User: A lone tyrosine stands out among the acidic and aliphatic side chains of a helical patch on PhoU, the phosphate-specific transport system accessory protein from Methylococcus. I want to understand what suits a nanobody to that surface.

The target sequence is: MNQVTEGHSIRRYDGELRELHYKVLEMGTLVLTQVKEAVRSLKTGDVSLAAEIIEEDDQVDDLEVEADTEVVAQFARRCPKGSDLRLVMALSKAITDLERVGDEAVKIASCVERLYAVPADYPAEVPRNQVLVLADLVVKRFESALRIVDSWEAEQAQQFIASQREVSERFQQTLGGLMDNGGSDAGGANRAVNLVLVLKALERIACHAENLAEYVIYQAMGLVIRHHAV

The starting nanobody is: QVQLQESGGGLVQAGGSLRLSCAVSGIRFEPYPFYWYRQAPGKQRELVAIILDVDIPRYADSAKGRFTISRDNTKNTVYLQMDNLKPEDTAVYYCNARRLRRKYWGQGTQVTVSS

Folding the sequences together gives this model.
């Protein structure tokens, strides 16, 4: 009655299921790059880089459509059952979360454009650095989530989820610090709002990373997904 | 200007080993996935190996167990260690960096495996 020993789901897949899994990983790595570059654009004030990230989002959407098309093809060709069906469903859900992370990277880049549009709006060093510390943590969390999607090991996913509480606490502490700074730095309501928006985008990315790990667990456990409790 | 420069190719006897290198400049190395492709005479270019940003390698079936892809972010260099080489491995090997619409190719390095 172990977590994920049945079928060794990735190792036993035919070439088409392995290709879908790899396509999801390729999409995930591309989205990770978008997040890293968005964070770097905040760190360096590189508005050109921020604009590039925003422009490239159409291509992330194209990868989502391509991956969704392969999901539909898996159902049509294979009629998957049991653990294979759960894997295709988990990968389909992962595609959606990855596209959402790409959207959050665009939101961060948009904030950078606003923050660095005019020198009067440039973020103050201390609040920006507080956000960047969290950004580094979120990038590492998303990297780890992608490694879990690659390995597809439920025990690794359980360990990842167990550490999520620390991440959530650090978000709350940083948000509290930004909000308690008298409502703004020296005349910088635009600066404060955009930094909070970046923080919220980072929080959502961390939530999507957790969702990826949860899909691995749900695939392994054979759970019936009925989460409409009121 | 983005440059990918392959090196380490050459002539080797069957059963031998080669280590290919791909030195990358003109882009930030760390966030990019890197690819090795090869093209034998008269054949289509085929994927050999991939190394993702998170250091996750993937291999074509023909390379699995014999080839090892790796990356060194401090040297901005991607490697392909090729062991137990066979005459079928004779090809021009290309390094590739790819992000969405932007694709960067190296010039290729010739690997020739004699019987």
């Amino acid at each position: 009655m172990n977590q994920v020993t049945e079928g060794h789901s990735i190792r036993r897949y035919d070439g088409e299921l392995r290709e879908l899994h790899y396509k999801v990983l390729e999409m995930g790595t591309l989205v990770l790059t978008q997040v890293k570059e968005a964070v770097r654009s905040l760190k360096t004030g590189d508005v050109s880089l921020a604009a590039e990230i925003i422009e490239e989002d159409d291509q992330v959407d194209d990868l989502e459509v391509e991956a969704d098309t392969e999901v539909v093809a898996q159902f049509a060709r294979r009629c998957p059952k049991g653990s294979d069906l759960r894997l295709v469903m988990a990968l389909s859900k992962a595609i959606t979360d990855l596209e959402r992370v790409g959207d959050e990277a665009v939101k961060i880049a948009s904030c950078v454009e606003r923050l660095y549009a005019v020198p009067a709006d440039y973020p103050a060093e201390v609040p920006r650095n507080q956000v960047l510390v969290l950004a580094d943590l979120v990038v590492k969390r998303f990297e780890s989530a992608l490694r879990i999607v690659d390995s597809w090991e439920a025990e690794q996913a359980q360990q990842f989820i167990a550490s999520q509480r620390e991440v959530s606490e650090r978000f709350q502490q940083t948000l509290g610090g930004l909000m308690d700074n008298g409502g703004s730095d020296a005349g910088g309501a635009n600066r404060a709002v955009n930094l909070v928006l970046v923080l919220k985008a980072l929080e959502r990315i961390a939530c999507h990373a957790e969702n990826l790990a949860e899909y691995v667990i749900y695939q392994a456990m054979g759970l019936v997904i009925r989460h409409h409790a009121v | 200007q983005v440059q990918l420069q392959e090196s380490g190719g050459g002539l080797v006897q069957a059963g031998g080993s080669l280590r290919l290198s791909c030195a990358v400049s003109g882009i930030r190395f760390e966030p990019y996935p890197f690819y090795w492709y090869r093209q034998a005479p008269g054949k289509q270019r085929e994927l050999v190996a991939i190394i993702l940003d998170v250091d996750i390698p993937r291999y074509a079936d023909s390379a699995k167990g014999r080839f090892t892809i790796s990356r060194d972010n401090t040297k901005n260099t991607v490697y392909l260690q090729m062991d137990n080489l066979k005459p079928e491995d004779t090809a021009v090997y290309y390094c590739n960096a790819r992000r969405l619409r932007r694709k960067y190719w190296g010039q290729g390095t010739q690997v020739t495996v004699s019987s």

Expert: Numbering runs sequentially along each chain, with no antibody scheme. Every structure and change in binding here comes from prediction, not experiment. The starting nanobody has no reliably modelled position on the target.

User: What does L100R do in the binder's CDR3?

Expert: It ranks lower than the start. Arginine swaps a hydrophobic branch for a long, charged side chain, but neither version docks convincingly, so no contacts explain the loss.

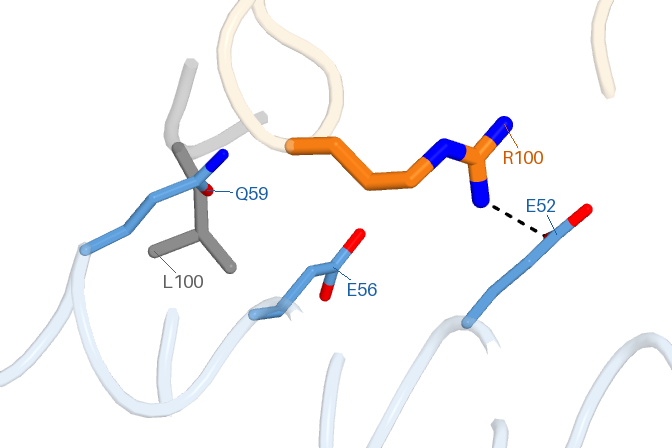
L100R near target E52, E56 and Q59, with the old binder laid onto the new pose, the old side chain gray, the new one orange and target residues blue. Dashes in these pictures mark polar contacts in a single prediction; a bond that most other predictions lack is treated as absent in the text.

User: How about Y35F in CDR1?

Expert: That is a predicted loss against the start. The ring stays and its hydroxyl goes, but with the placement still uncertain, I can't name a lost partner.

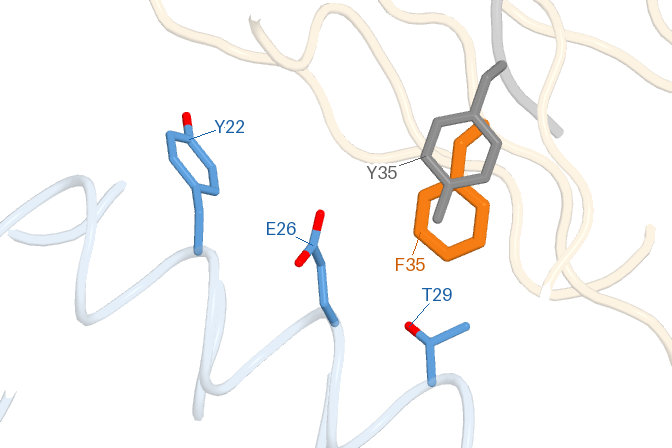
Y35F with target Y22, E26 and T29.

User: And L52P in CDR2 together with L100W/R101A in CDR3?

Expert: The combination is predicted to be deleterious. It constrains one loop while adding bulk and removing charge in the other. No dependable pose emerges, and the effects can't be separated.

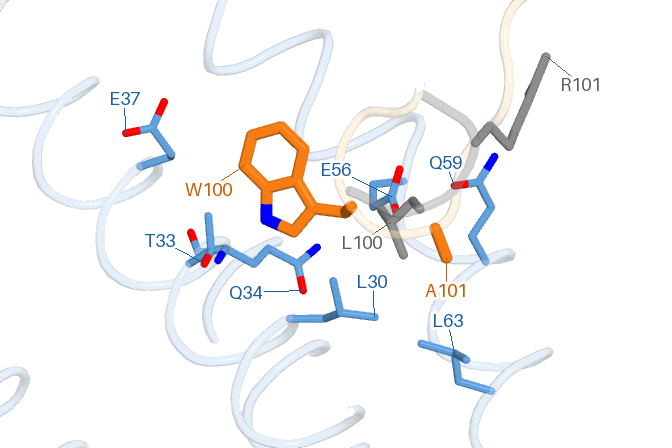
L100W/R101A with target residues including L30, Q34, E56 and L63.

User: What happens with Y35H?

Expert: It also ranks below the start. Histidine offers a smaller, more polar ring, but the binding mode remains unresolved and gives no explanation.

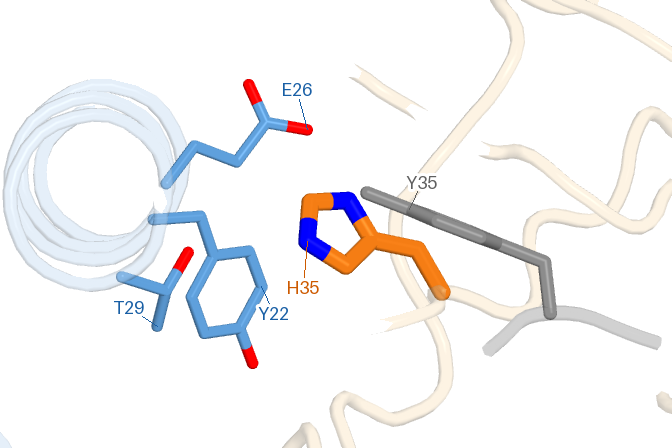
Y35H with target Y22, E26 and T29.

User: What about L100F?

Expert: This is a large predicted gain, and it becomes the best design so far. The nanobody now takes a defined position, with F100 nestled against target L30, V60 and L63 and flanked by Q34, E56 and Q59. A flat, nonpolar ring plausibly fills this hydrophobic patch better than leucine or charged arginine. The earlier tryptophan came with other mutations, so it sets no clear size limit.

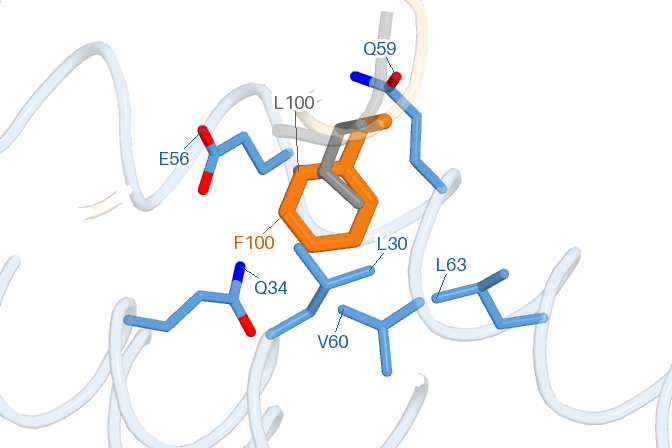
L100F with target L30, Q34, E56, Q59, V60 and L63.

User: Keeping F100, what does R58Q/R99S/F100N's replacement of it and two arginines change?

Expert: It is predicted to bind far more weakly than the L100F design, and the pose becomes uncertain. In CDR2, R58 rests against target Y22 and forms a salt bridge with D150. In CDR3, R99 hydrogen-bonds to target T33 and pairs with E56. The round removes both charges along with the F100 ring, and any of these could contribute.

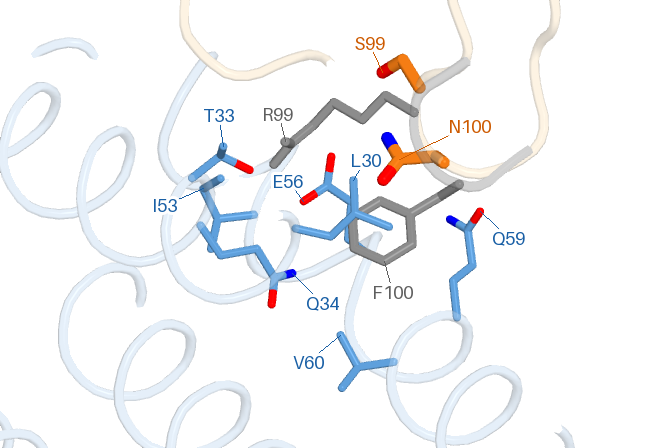
R99S/F100N laid onto the earlier design's pose, near target L30, T33, E56 and V60.

User: How does P31H/V54D/R99N fare?

Expert: It ranks far lower, with no trustworthy placement. In the best design so far, P31 of CDR1 lies against target T33 and E37, while V54 of CDR2 touches E143 and makes a backbone hydrogen bond to R147. Aspartate might be repelled by E143, and asparagine can't reproduce R99's salt bridge, but no single mutation is isolated.

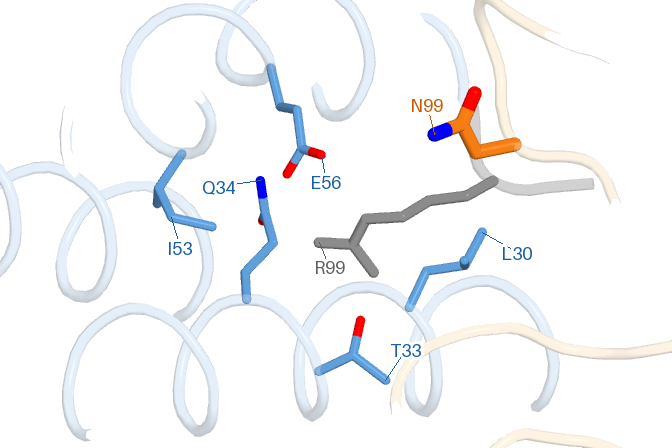
R99N laid onto the earlier design's pose, near target T33, I53 and E56.

User: What does R101W do?

Expert: The predicted loss is large. Binder R101 forms salt bridges with target D58 and D62, and lies along Q59 with a backbone hydrogen bond to it. With tryptophan, the defined pose disappears. This acidic spot probably needs a positive charge that a bulky, neutral ring can't supply.

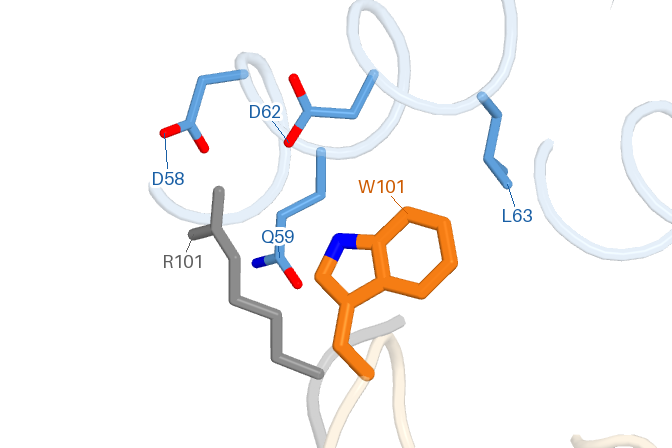
R101W laid onto the earlier design's pose, with target D58, Q59, D62 and L63.

User: And P31I/Y35N/F100Y?

Expert: Together they are predicted to destabilize the complex greatly, leaving its geometry unclear. They alter P31's contact with target T33 and E37, shorten the Y35 side chain that hydrogen-bonds to E26, and add a hydroxyl to the ring in the hydrophobic patch. Burying that hydroxyl could be costly, though this round can't establish it.

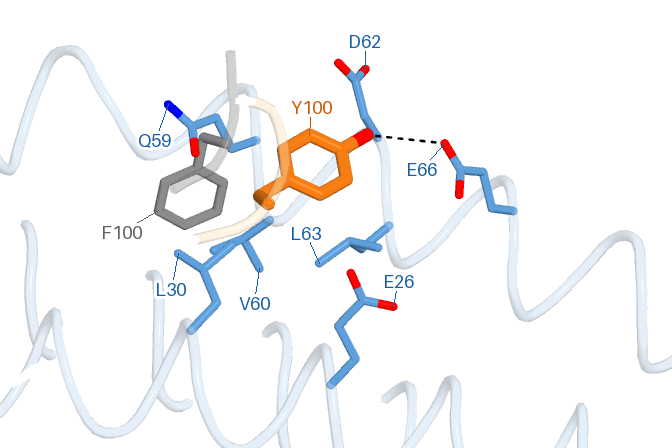
F100Y with target residues including L30, V60, D62 and L63.

User: What about R58N alone?

Expert: It ranks lower than the best design so far. Asparagine still touches target Y22, but the salt bridge to D150 is gone. Elsewhere, binder I56 gains a backbone hydrogen bond to Y22, and binder D53 no longer sits close to the like-charged E143. Those changes apparently don't make up for the lost ion pair.

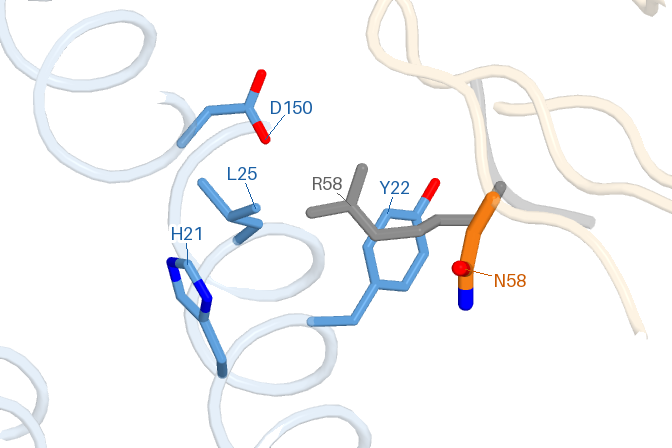
R58N with target H21, Y22, L25 and D150.

User: What follows from I56Q in CDR2?

Expert: A large predicted loss follows. Binder I56 leans against target D150, and with glutamine the nanobody no longer docks reliably. Although D150 is charged, the position seems to favor a compact hydrophobic side chain over a flexible polar one.

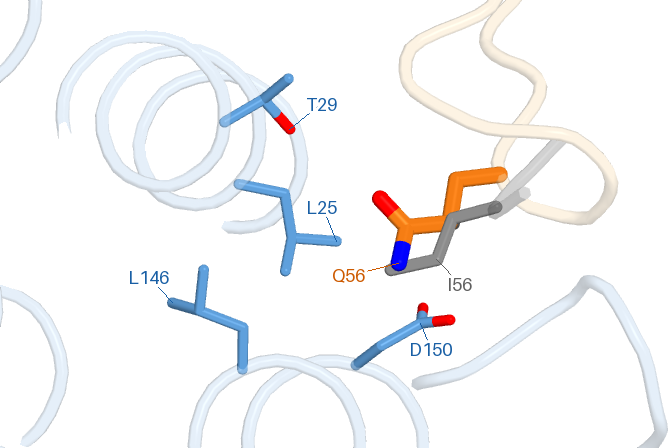
I56Q with target L25, T29, L146 and D150.

User: How does P31T compare?

Expert: It is predicted to bind much more weakly. Threonine keeps proline's contact with target T33 but loses E37. Binder D53 also changes partners, trading its packing against T33 for a hydrogen bond and losing both its salt bridge to K36 and its unfavorable closeness to E143. Proline may therefore help position the loops as well as touch the target.

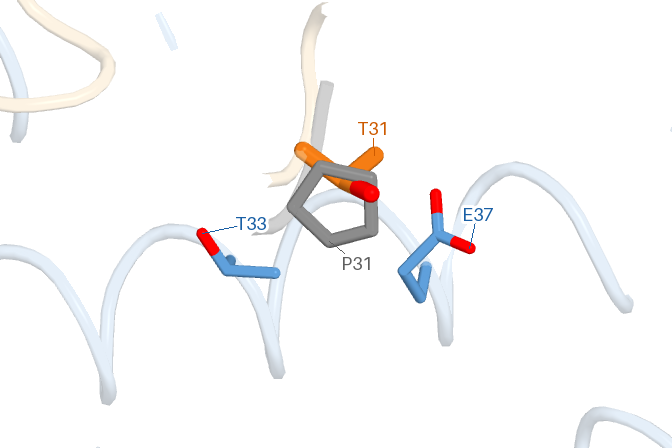
P31T with target T33 and E37.

User: What about D53P/P57T/R58N, all in CDR2?

Expert: This set is predicted to be beneficial, and all of it joins F100 in the best design so far. P53 keeps the contact with target T33, giving up aspartate's attraction to K36 but also its repulsion from E143. T57 has no persistent partner, and N58 stays against Y22 without the D150 salt bridge. Binder I56 now reaches target L25, while Y35 loses its hydrogen bond to E26.

Since R58N alone is a predicted loss, the gain probably depends on one or both proline changes, perhaps by reshaping the loop. The round doesn't tell them apart.

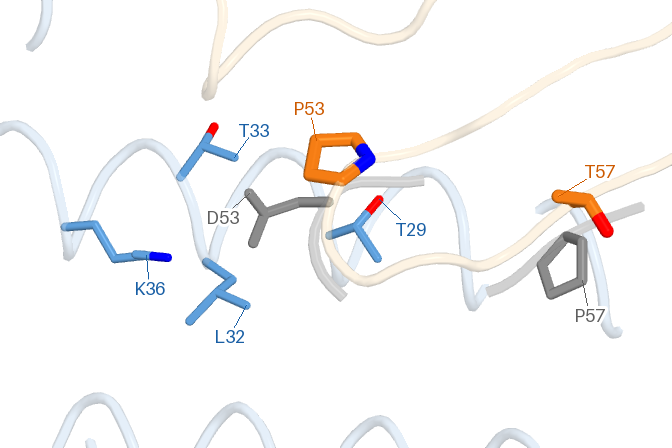
D53P/P57T with target T29, L32, T33 and K36.

User: And V54I on that design?

Expert: It ranks higher and is carried forward. Isoleucine keeps valine's contacts with target T29 and E143 and the backbone hydrogen bond to R147, and adds packing against L32 and R147. Nearby, binder L52 gains contact with target L25, and P53 with T29. The extra carbon seems to fill spare room and seat the loop more snugly.

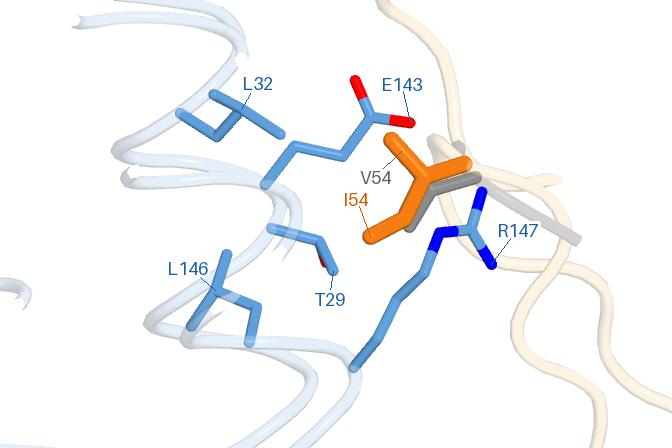
V54I with target T29, L32, E143, L146 and R147.

User: Which design comes out best overall?

Expert: The one carrying D53P/V54I/P57T/R58N/L100F, which ranks far above the start and has a confidently predicted interface.

Its sequence is: QVQLQESGGGLVQAGGSLRLSCAVSGIRFEPYPFYWYRQAPGKQRELVAIILPIDITNYADSAKGRFTISRDNTKNTVYLQMDNLKPEDTAVYYCNARRFRRKYWGQGTQVTVSS

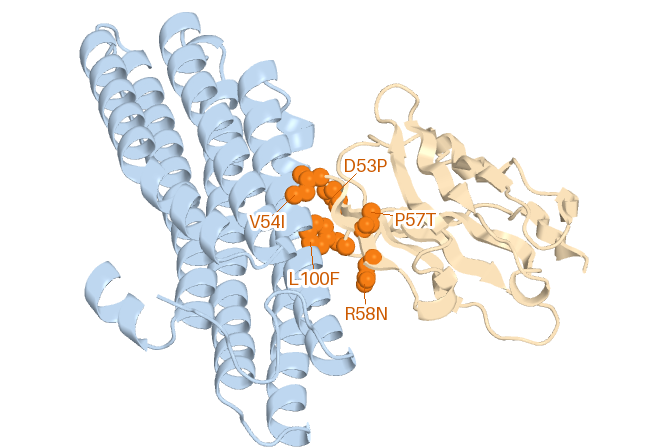
The whole final complex, with the target pale blue, the binder pale orange and side chains that differ from the start as orange spheres.

User: What does this target want from a binder?

Expert: The predictions favor a hydrophobic anchor surrounded by positive charge. Phenylalanine at binder position 100 covers target L30, V60 and L63. Around it, R99 pairs with target E56, R101 with D58 and D62, R102 with E52, and CDR1's R28 with E37 and E52. Of these arginines, only R101 is tested alone.

In CDR2, they favor mostly nonpolar side chains. Binder I50, L52, P53, I54 and I56 spread across target Y22, L25, T29, L32 and T33, with isoleucine preferred to valine at 54. In CDR1, proline suits position 31, and tyrosine outranks phenylalanine and histidine at 35, though only in the starting background.

They argue against arginine at 100, tryptophan at 101, glutamine at 56, threonine at 31, and giving up R58's salt bridge without other changes to the loop. Acidic residues near target E143 also look risky, although that evidence comes from combined mutations.